Student: The target is a DUF1493 family protein from Bacteroidota, possibly just one domain, and the binder is a nanobody.

Target: MEKEFNELKLFLSEFWSYNITKIKEEYSLDDLGMYGDDKRDFLKAFFEKFDIDSEDMNYEKFCEPEIFNPLSFIFKKMKNEKIKIPINHLVSVIKKRKWFDPT

Starting nanobody: QVQLVESGGGLVQAGGSLRLSCAASGYTDDINLMGWYRQAPGKERELVAGIKLITGRTYYADSVKGRFTISRDNAKNTVYLQMNSLKPEDTAVYYCAATLIGEYNHLYWGQGTQVTVSS

The predicted pose of the binder on its target:
């Protein structure tokens, strides 16, 4: 767990300049401010970096459409129907080297 | 806790321009999204524009798209709203807002700055 989590934190720091001391395993990509195309771009880079078989990934389950505005959703306290992806789930995906949906 | 201070509001004639600033202090390394909302008398507060500080990705309400531009400074603790081609309908109190990493559903607010567009 710690090895793969540390590798993922380093990747997040390199990819989006996140402060790795503030990344917690229970955070989702939404908590890191990733929505829509940001989430798609990150996930594609993630699969490439860690050599993940992404055959089973359905981006529409997780990534908001182009017109999504996170500030409107947060302000109106609207329910986001997209499935959240926790950091600890990505750690499990790294260990497996194959995408599977979080539960 | 994060504090947000708006400036740059004022009175302007229709067709004119204003530039709003929002300076953040406290927890600035934790700020994820910043943006501008506005509230006209008798209306609900509405999003105007937002920016993700880390990536620079921007979001706009349809009513201001093409006229307003949100941007950030290099230190990523101040955001700007350049408002061009102002209309009387843009008259409102403009509020800066921010979210923090790890506080998914909570907005922090500034006190607001008045923008008045005369016809």
């Amino acid at each position: 767990m710690e090895k793969e989590f540390n590798e993922l934190k380093l990747f997040l720091s390199e990819f989006w300049s996140y402060n790795i001391t503030k990344i917690k395993e229970e955070y989702s990509l939404d908590d890191l401010g990733m929505y829509g195309d940001d989430k798609r771009d990150f996930l594609k880079a993630f699969f490439e970096k860690f050599d993940i078989d992404s055959e089973d990934m359905n981006y529409e389950k997780f990534c908001e459409p182009e017109i999504f505005n996170p500030l409107s959703f947060i302000f109106k306290k609207m329910k986001n129907e997209k499935i959240k992806i926790p950091i600890n789930h990505l750690v499990s995906v790294i260990k497996k080297r194959k995408w599977f949906d979080p539960t | 806790q994060v504090q947000l201070v708006e400036s740059g509001g004022g009175l302007v004639q229709a067709g004119g321009s204003l530039r709003l600033s929002c300076a953040a202090s406290g927890y600035t390394d934790d700020i994820n999204l910043m943006g501008w909302y506005r509230q006209a008398p008798g209306k609900e507060r509405e999003l105007v524009a937002g920016i993700k500080l880390i990536t620079g990705r921007t979001y706009y309400a349809d009513s201001v798209k093409g006229r307003f531009t949100i941007s950030r400074d290099n230190a990523k603790n101040t955001v700007y709203l350049q408002m061009n081609s102002l209309k009387p309908e843009d008259t409102a109190v403009y509020y800066c807002a921010a979210t923090l990493i790890g506080e998914y559903n909570h907005l922090y607010w500034g006190q607001g700055t008045q923008v008045t567009v005369s016809s």

Where do they meet?

Tutor: The target offers an aromatic patch at Trp16 and Tyr18, an acidic stretch from Asp30 to Asp41, and a greasy helix from Pro70 to Phe75. Numbering is sequential along each chain, not by an antibody scheme. All structures and binding outcomes here are computed, not measured.

Student: Is N32T+I54H likely to make the binder stickier?

Tutor: Yes, likely stickier, and it becomes the working design. In CDR1, Thr32 settles against target Leu32 and Gly33, which asparagine only grazed. In CDR2, His54 keeps isoleucine's contacts with target Trp16 and Tyr18 and adds Ser17. Either change could be responsible.

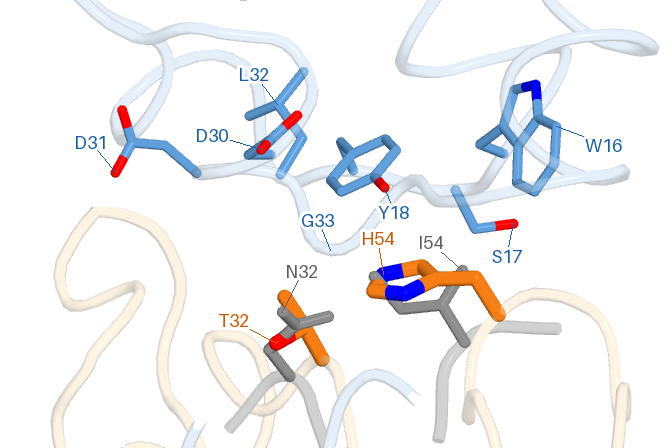
N32T+I54H near target Trp16, Tyr18, Leu32 and Gly33, with old side chains gray, new ones orange and target residues blue. Here and below, any dashes link polar atoms that lie close in one sampled model; only those that persist from model to model count as bonds in the text.

Student: Does Y104D, in CDR3, lose affinity?

Tutor: No, predicted affinity is about the same, so the working design stands. Tyrosine lies against target Asp30 and Tyr35. Aspartate hydrogen-bonds to Tyr35 but sits near the like charges of target Asp30 and Asp31, effects that may cancel.

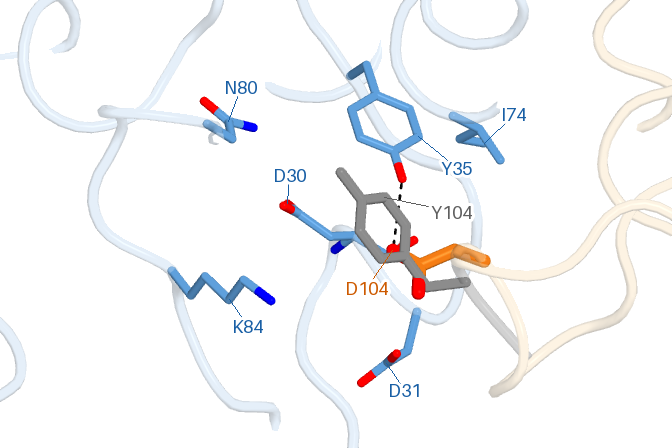
Y104D beside target Asp30, Asp31 and Tyr35.

Student: H54I+L107I: good idea or bad idea for binding?

Tutor: Bad idea; predicted binding drops steeply. Ile54 gives up target Ser17, while CDR3's Ile107 touches target Ile74 and Phe75 just as leucine does. Losing histidine's polar ring may matter, but the pair leaves the blame unsettled.

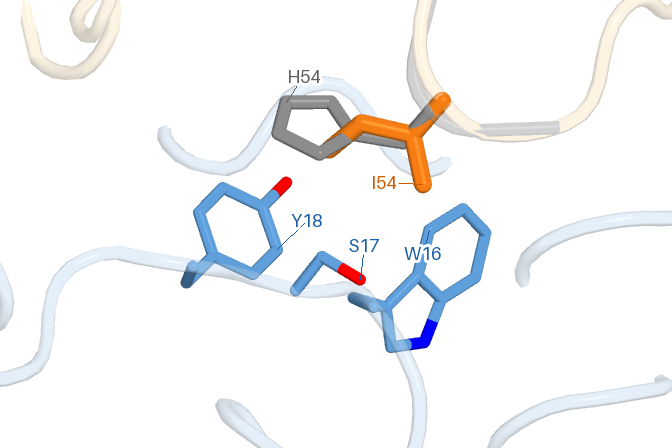
H54I beside target Trp16, Ser17 and Tyr18.

Student: Relative to the working design, is T99Y tighter or looser?

Tutor: Looser, in the model. This CDR3 threonine hardly reaches target Leu71 and Ile74. Tyrosine meets Ile74, but binder Thr32 and Lys52 both lose target Gly33, so the ring may displace its neighbours.

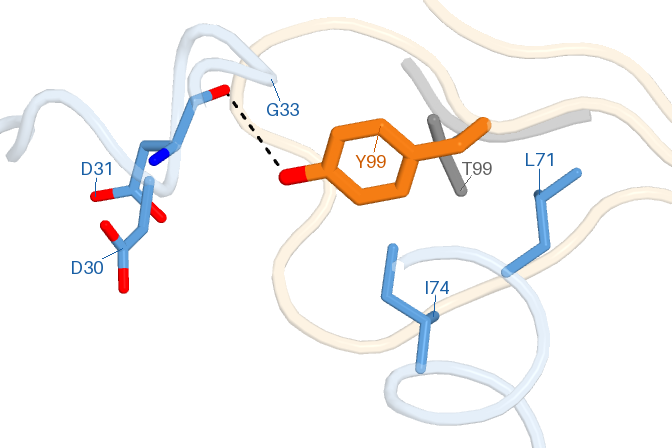
T99Y near target Gly33, Leu71 and Ile74.

Student: Does H54R do anything to binding?

Tutor: Yes, it is predicted to weaken it greatly. Arginine hydrogen-bonds to target Tyr18 and the Trp16 backbone, yet binder Lys52 loses its bond to Tyr18, and binder Thr55 its bond to Asp38. A long, charged side chain seems to unsettle CDR2.

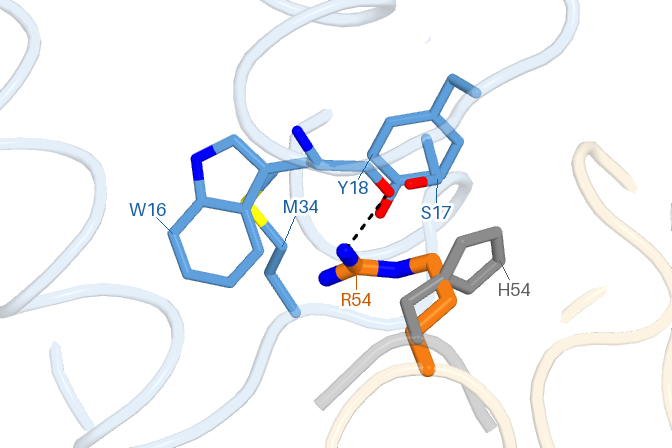
H54R beside target Trp16, Ser17 and Tyr18.

Student: Is H54R+L107I likely to be stickier?

Tutor: No, likely far less sticky. The placement is too uncertain to say what replaces the histidine and leucine contacts. H54R alone is already costly, so this tells us little about Ile107.

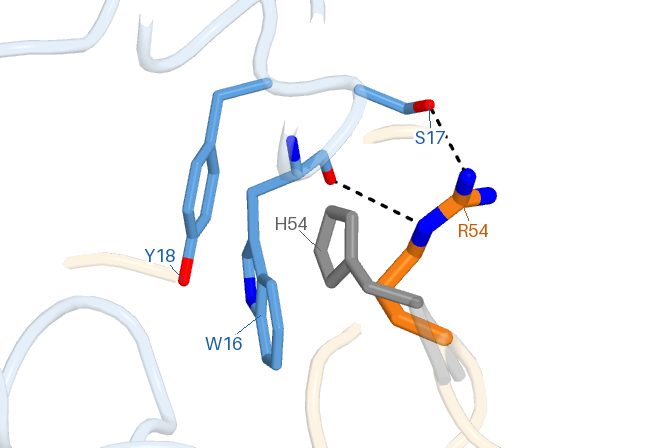
H54R with target Trp16, Ser17 and Tyr18.

Student: Does G102F lose affinity?

Tutor: Yes, much is lost in the prediction. CDR3's Gly102 forms a backbone-to-backbone hydrogen bond with target Asp31. Phenylalanine keeps it and adds target Lys22, Ile23, Tyr27 and Leu32, but binder Asp30 and Thr32 lose contacts. Perhaps the ring crowds CDR1.

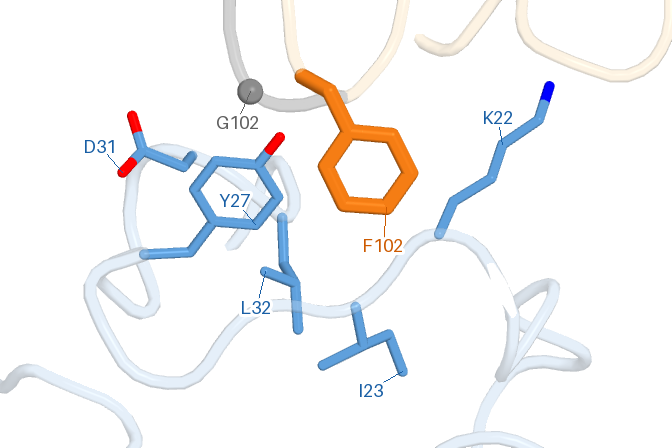
G102F among target Lys22, Ile23, Tyr27, Asp31 and Leu32.

Student: Is L107A a good or a bad idea?

Tutor: A bad one; computed binding drops. Leucine rests on target Ile74 and Phe75, whereas alanine holds no lasting contact, probably leaving that greasy surface less covered.

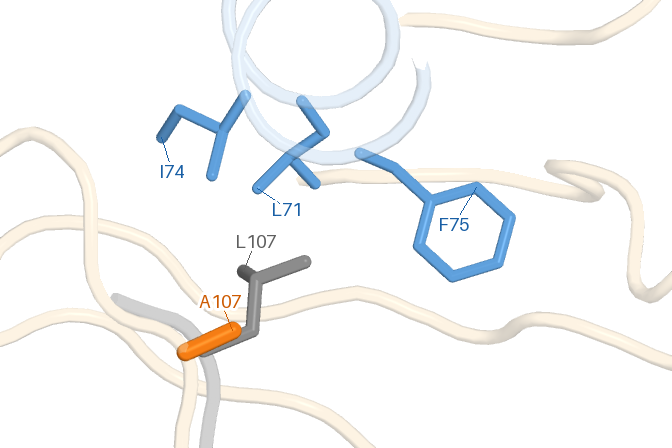
L107A near target Leu71, Ile74 and Phe75.

Student: Is T32V+Y59V tighter or looser?

Tutor: Predicted looser. Val32 keeps threonine's contacts with target Leu32 and Gly33 but lacks its hydroxyl. In CDR2, Val59 keeps target Asn69 but loses Pro70, which tyrosine covers. Either loss could matter.

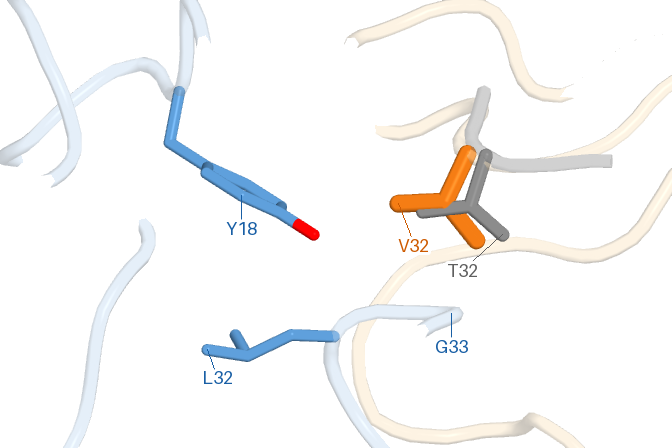
T32V near target Tyr18, Leu32 and Gly33.

Student: Does T55S make any difference?

Tutor: Yes, it strengthens predicted binding, and we carry it forward. This CDR2 serine still touches target Trp16 and hydrogen-bonds to Asp38, without threonine's packing against Asp38. The hydroxyl may sit more easily without the neighbouring methyl.

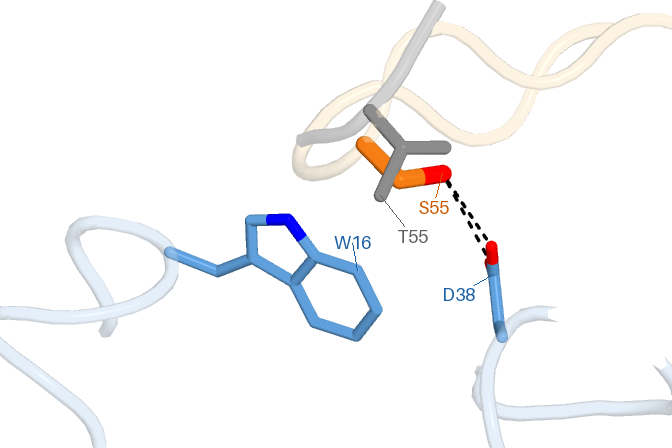
T55S beside target Trp16 and Asp38.

Student: Is H54A likely to make it stickier?

Tutor: No, likely much less sticky. Alanine touches target Trp16 but loses Tyr18. Since arginine also fares poorly, the patch seems to favor histidine's compact ring, which can both pack and hydrogen-bond.

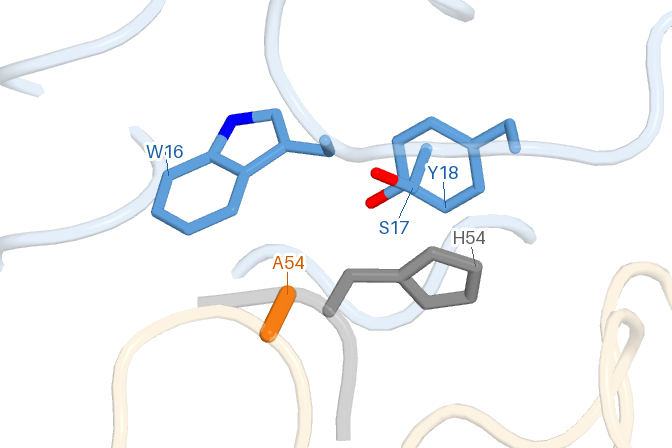
H54A beside target Trp16, Ser17 and Tyr18.

Student: Does D29S+G102K lose affinity?

Tutor: Yes, a large loss is predicted. CDR1's position 29 only brushes the target either way. Lys102 keeps the backbone bond to target Asp31 and reaches Tyr27, but the binder shifts, and its framework Tyr37 loses a hydrogen bond to the target Leu71 backbone. Bulk at 102 is a suspect, though not isolated here.

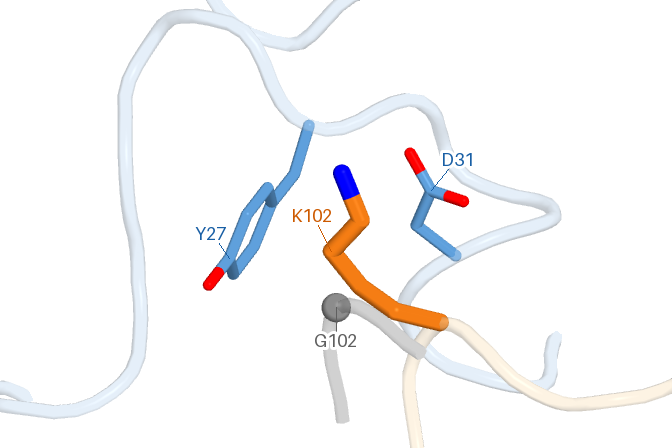
G102K beside target Tyr27 and Asp31.

Student: Y104P: good idea or bad?

Tutor: Good idea; predicted affinity rises, and it joins the working design. Tyrosine here touches target Asp30 and Asp31 and hydrogen-bonds to Lys84. Proline keeps only the aspartate contacts, so contacts don't explain the gain. It may stiffen CDR3 in a useful shape.

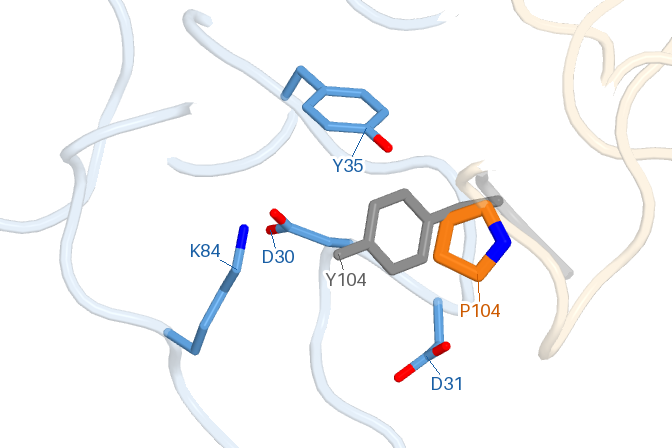
Y104P near target Asp30, Asp31, Tyr35 and Lys84.

Student: Is L100G a tighter or a looser binder?

Tutor: Looser, as modelled. Both residues merely skim target Asp31, so the cause may lie within CDR3, which glycine could leave floppier.

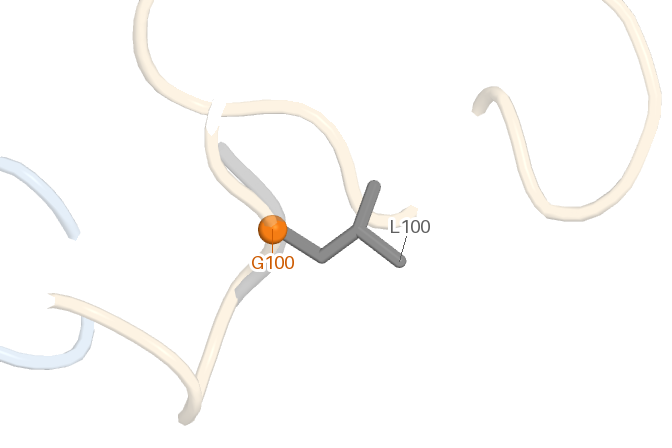
L100G, with no target residue close enough to be drawn.

Student: Does T32W affect binding at all?

Tutor: Yes, it sharply weakens predicted binding. Tryptophan keeps target Gly33 and trades Leu32 for Tyr35 and Ile74, while framework Arg45 and Leu47 lose target Phe75 and Ser72. It looks too bulky for threonine's spot.

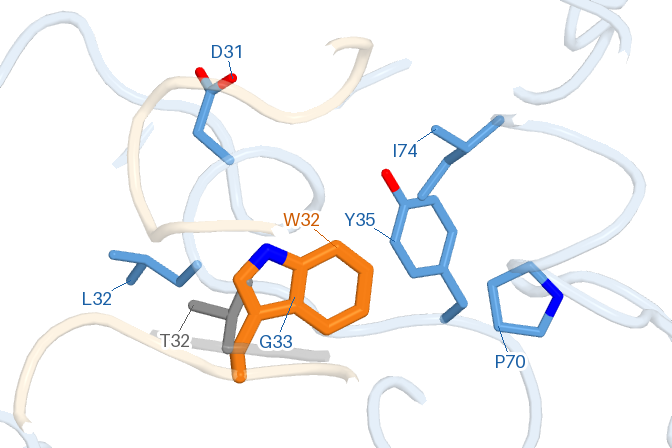
T32W among target Leu32, Gly33, Tyr35 and Ile74.

Student: Is K52N likely to be stickier?

Tutor: Yes, likely stickier, so we keep it. This CDR2 lysine hydrogen-bonds to target Tyr18 and touches Gly33. Asparagine instead bonds to the Gly33 backbone and Asp38, and binder His54 gains a bond to the target Trp16 backbone. A short amide seems to fit better than a long positive side chain, even beside an acid.

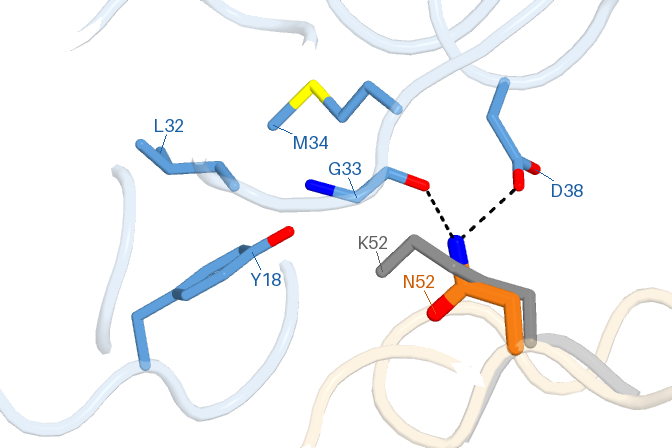
K52N near target Tyr18, Gly33 and Asp38.

Student: Does R57G+G102Q lose affinity?

Tutor: Yes, predicted affinity falls. CDR2's Arg57 forms salt bridges with target Asp37, Asp38 and Asp41, which glycine cannot. Gln102 loses the backbone bond to target Asp31 and only grazes Tyr27. Both could contribute.

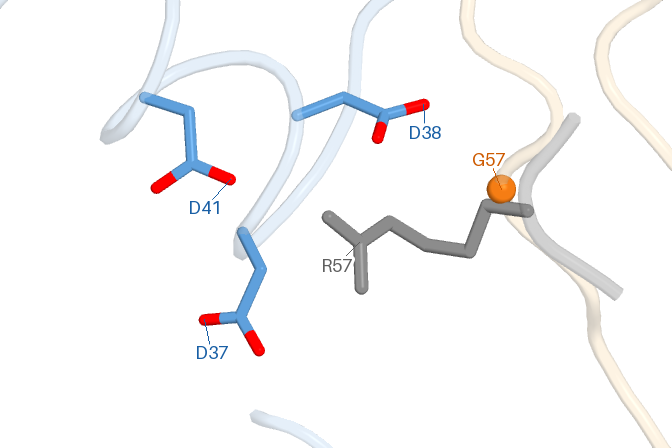
R57G near target Asp37, Asp38 and Asp41.

Student: Which candidate comes out best overall?

Tutor: The one with N32T+K52N+I54H+T55S+Y104P. It is predicted to bind far better than the starting nanobody, with a confidently modelled interface.

Final nanobody: QVQLVESGGGLVQAGGSLRLSCAASGYTDDITLMGWYRQAPGKERELVAGINLHSGRTYYADSVKGRFTISRDNAKNTVYLQMNSLKPEDTAVYYCAATLIGEPNHLYWGQGTQVTVSS

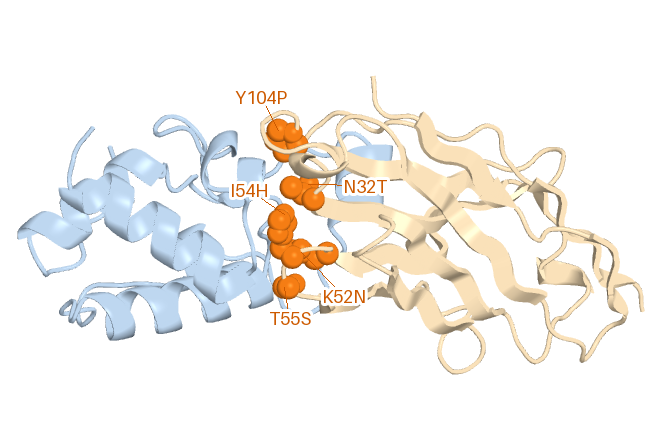
The final complex, with the target pale blue, the binder pale orange and the changed side chains as orange spheres.

Student: So what does this target want from a binder?

Tutor: The predictions favor histidine at binder position 54, against target Trp16 and Tyr18, and short polar side chains at 52 and 55 that hydrogen-bond to target Asp38. Binder Arg57 pairs with the acidic cluster, though it is never changed alone.

The target's greasy helix is covered by binder Leu107, whose size appears to matter, together with Leu33, Tyr59 and framework Tyr37, Arg45, Leu47 and Trp109. Along target Asp30 to Gly33, the predictions favor compact binder residues: threonine at 32, glycine at 102 and proline at 104.

They disfavor large rings at binder positions 32, 99 and 102, arginine or alanine at 54, and trimming Leu100 or Leu107. New contacts tend not to pay when neighbouring residues lose theirs.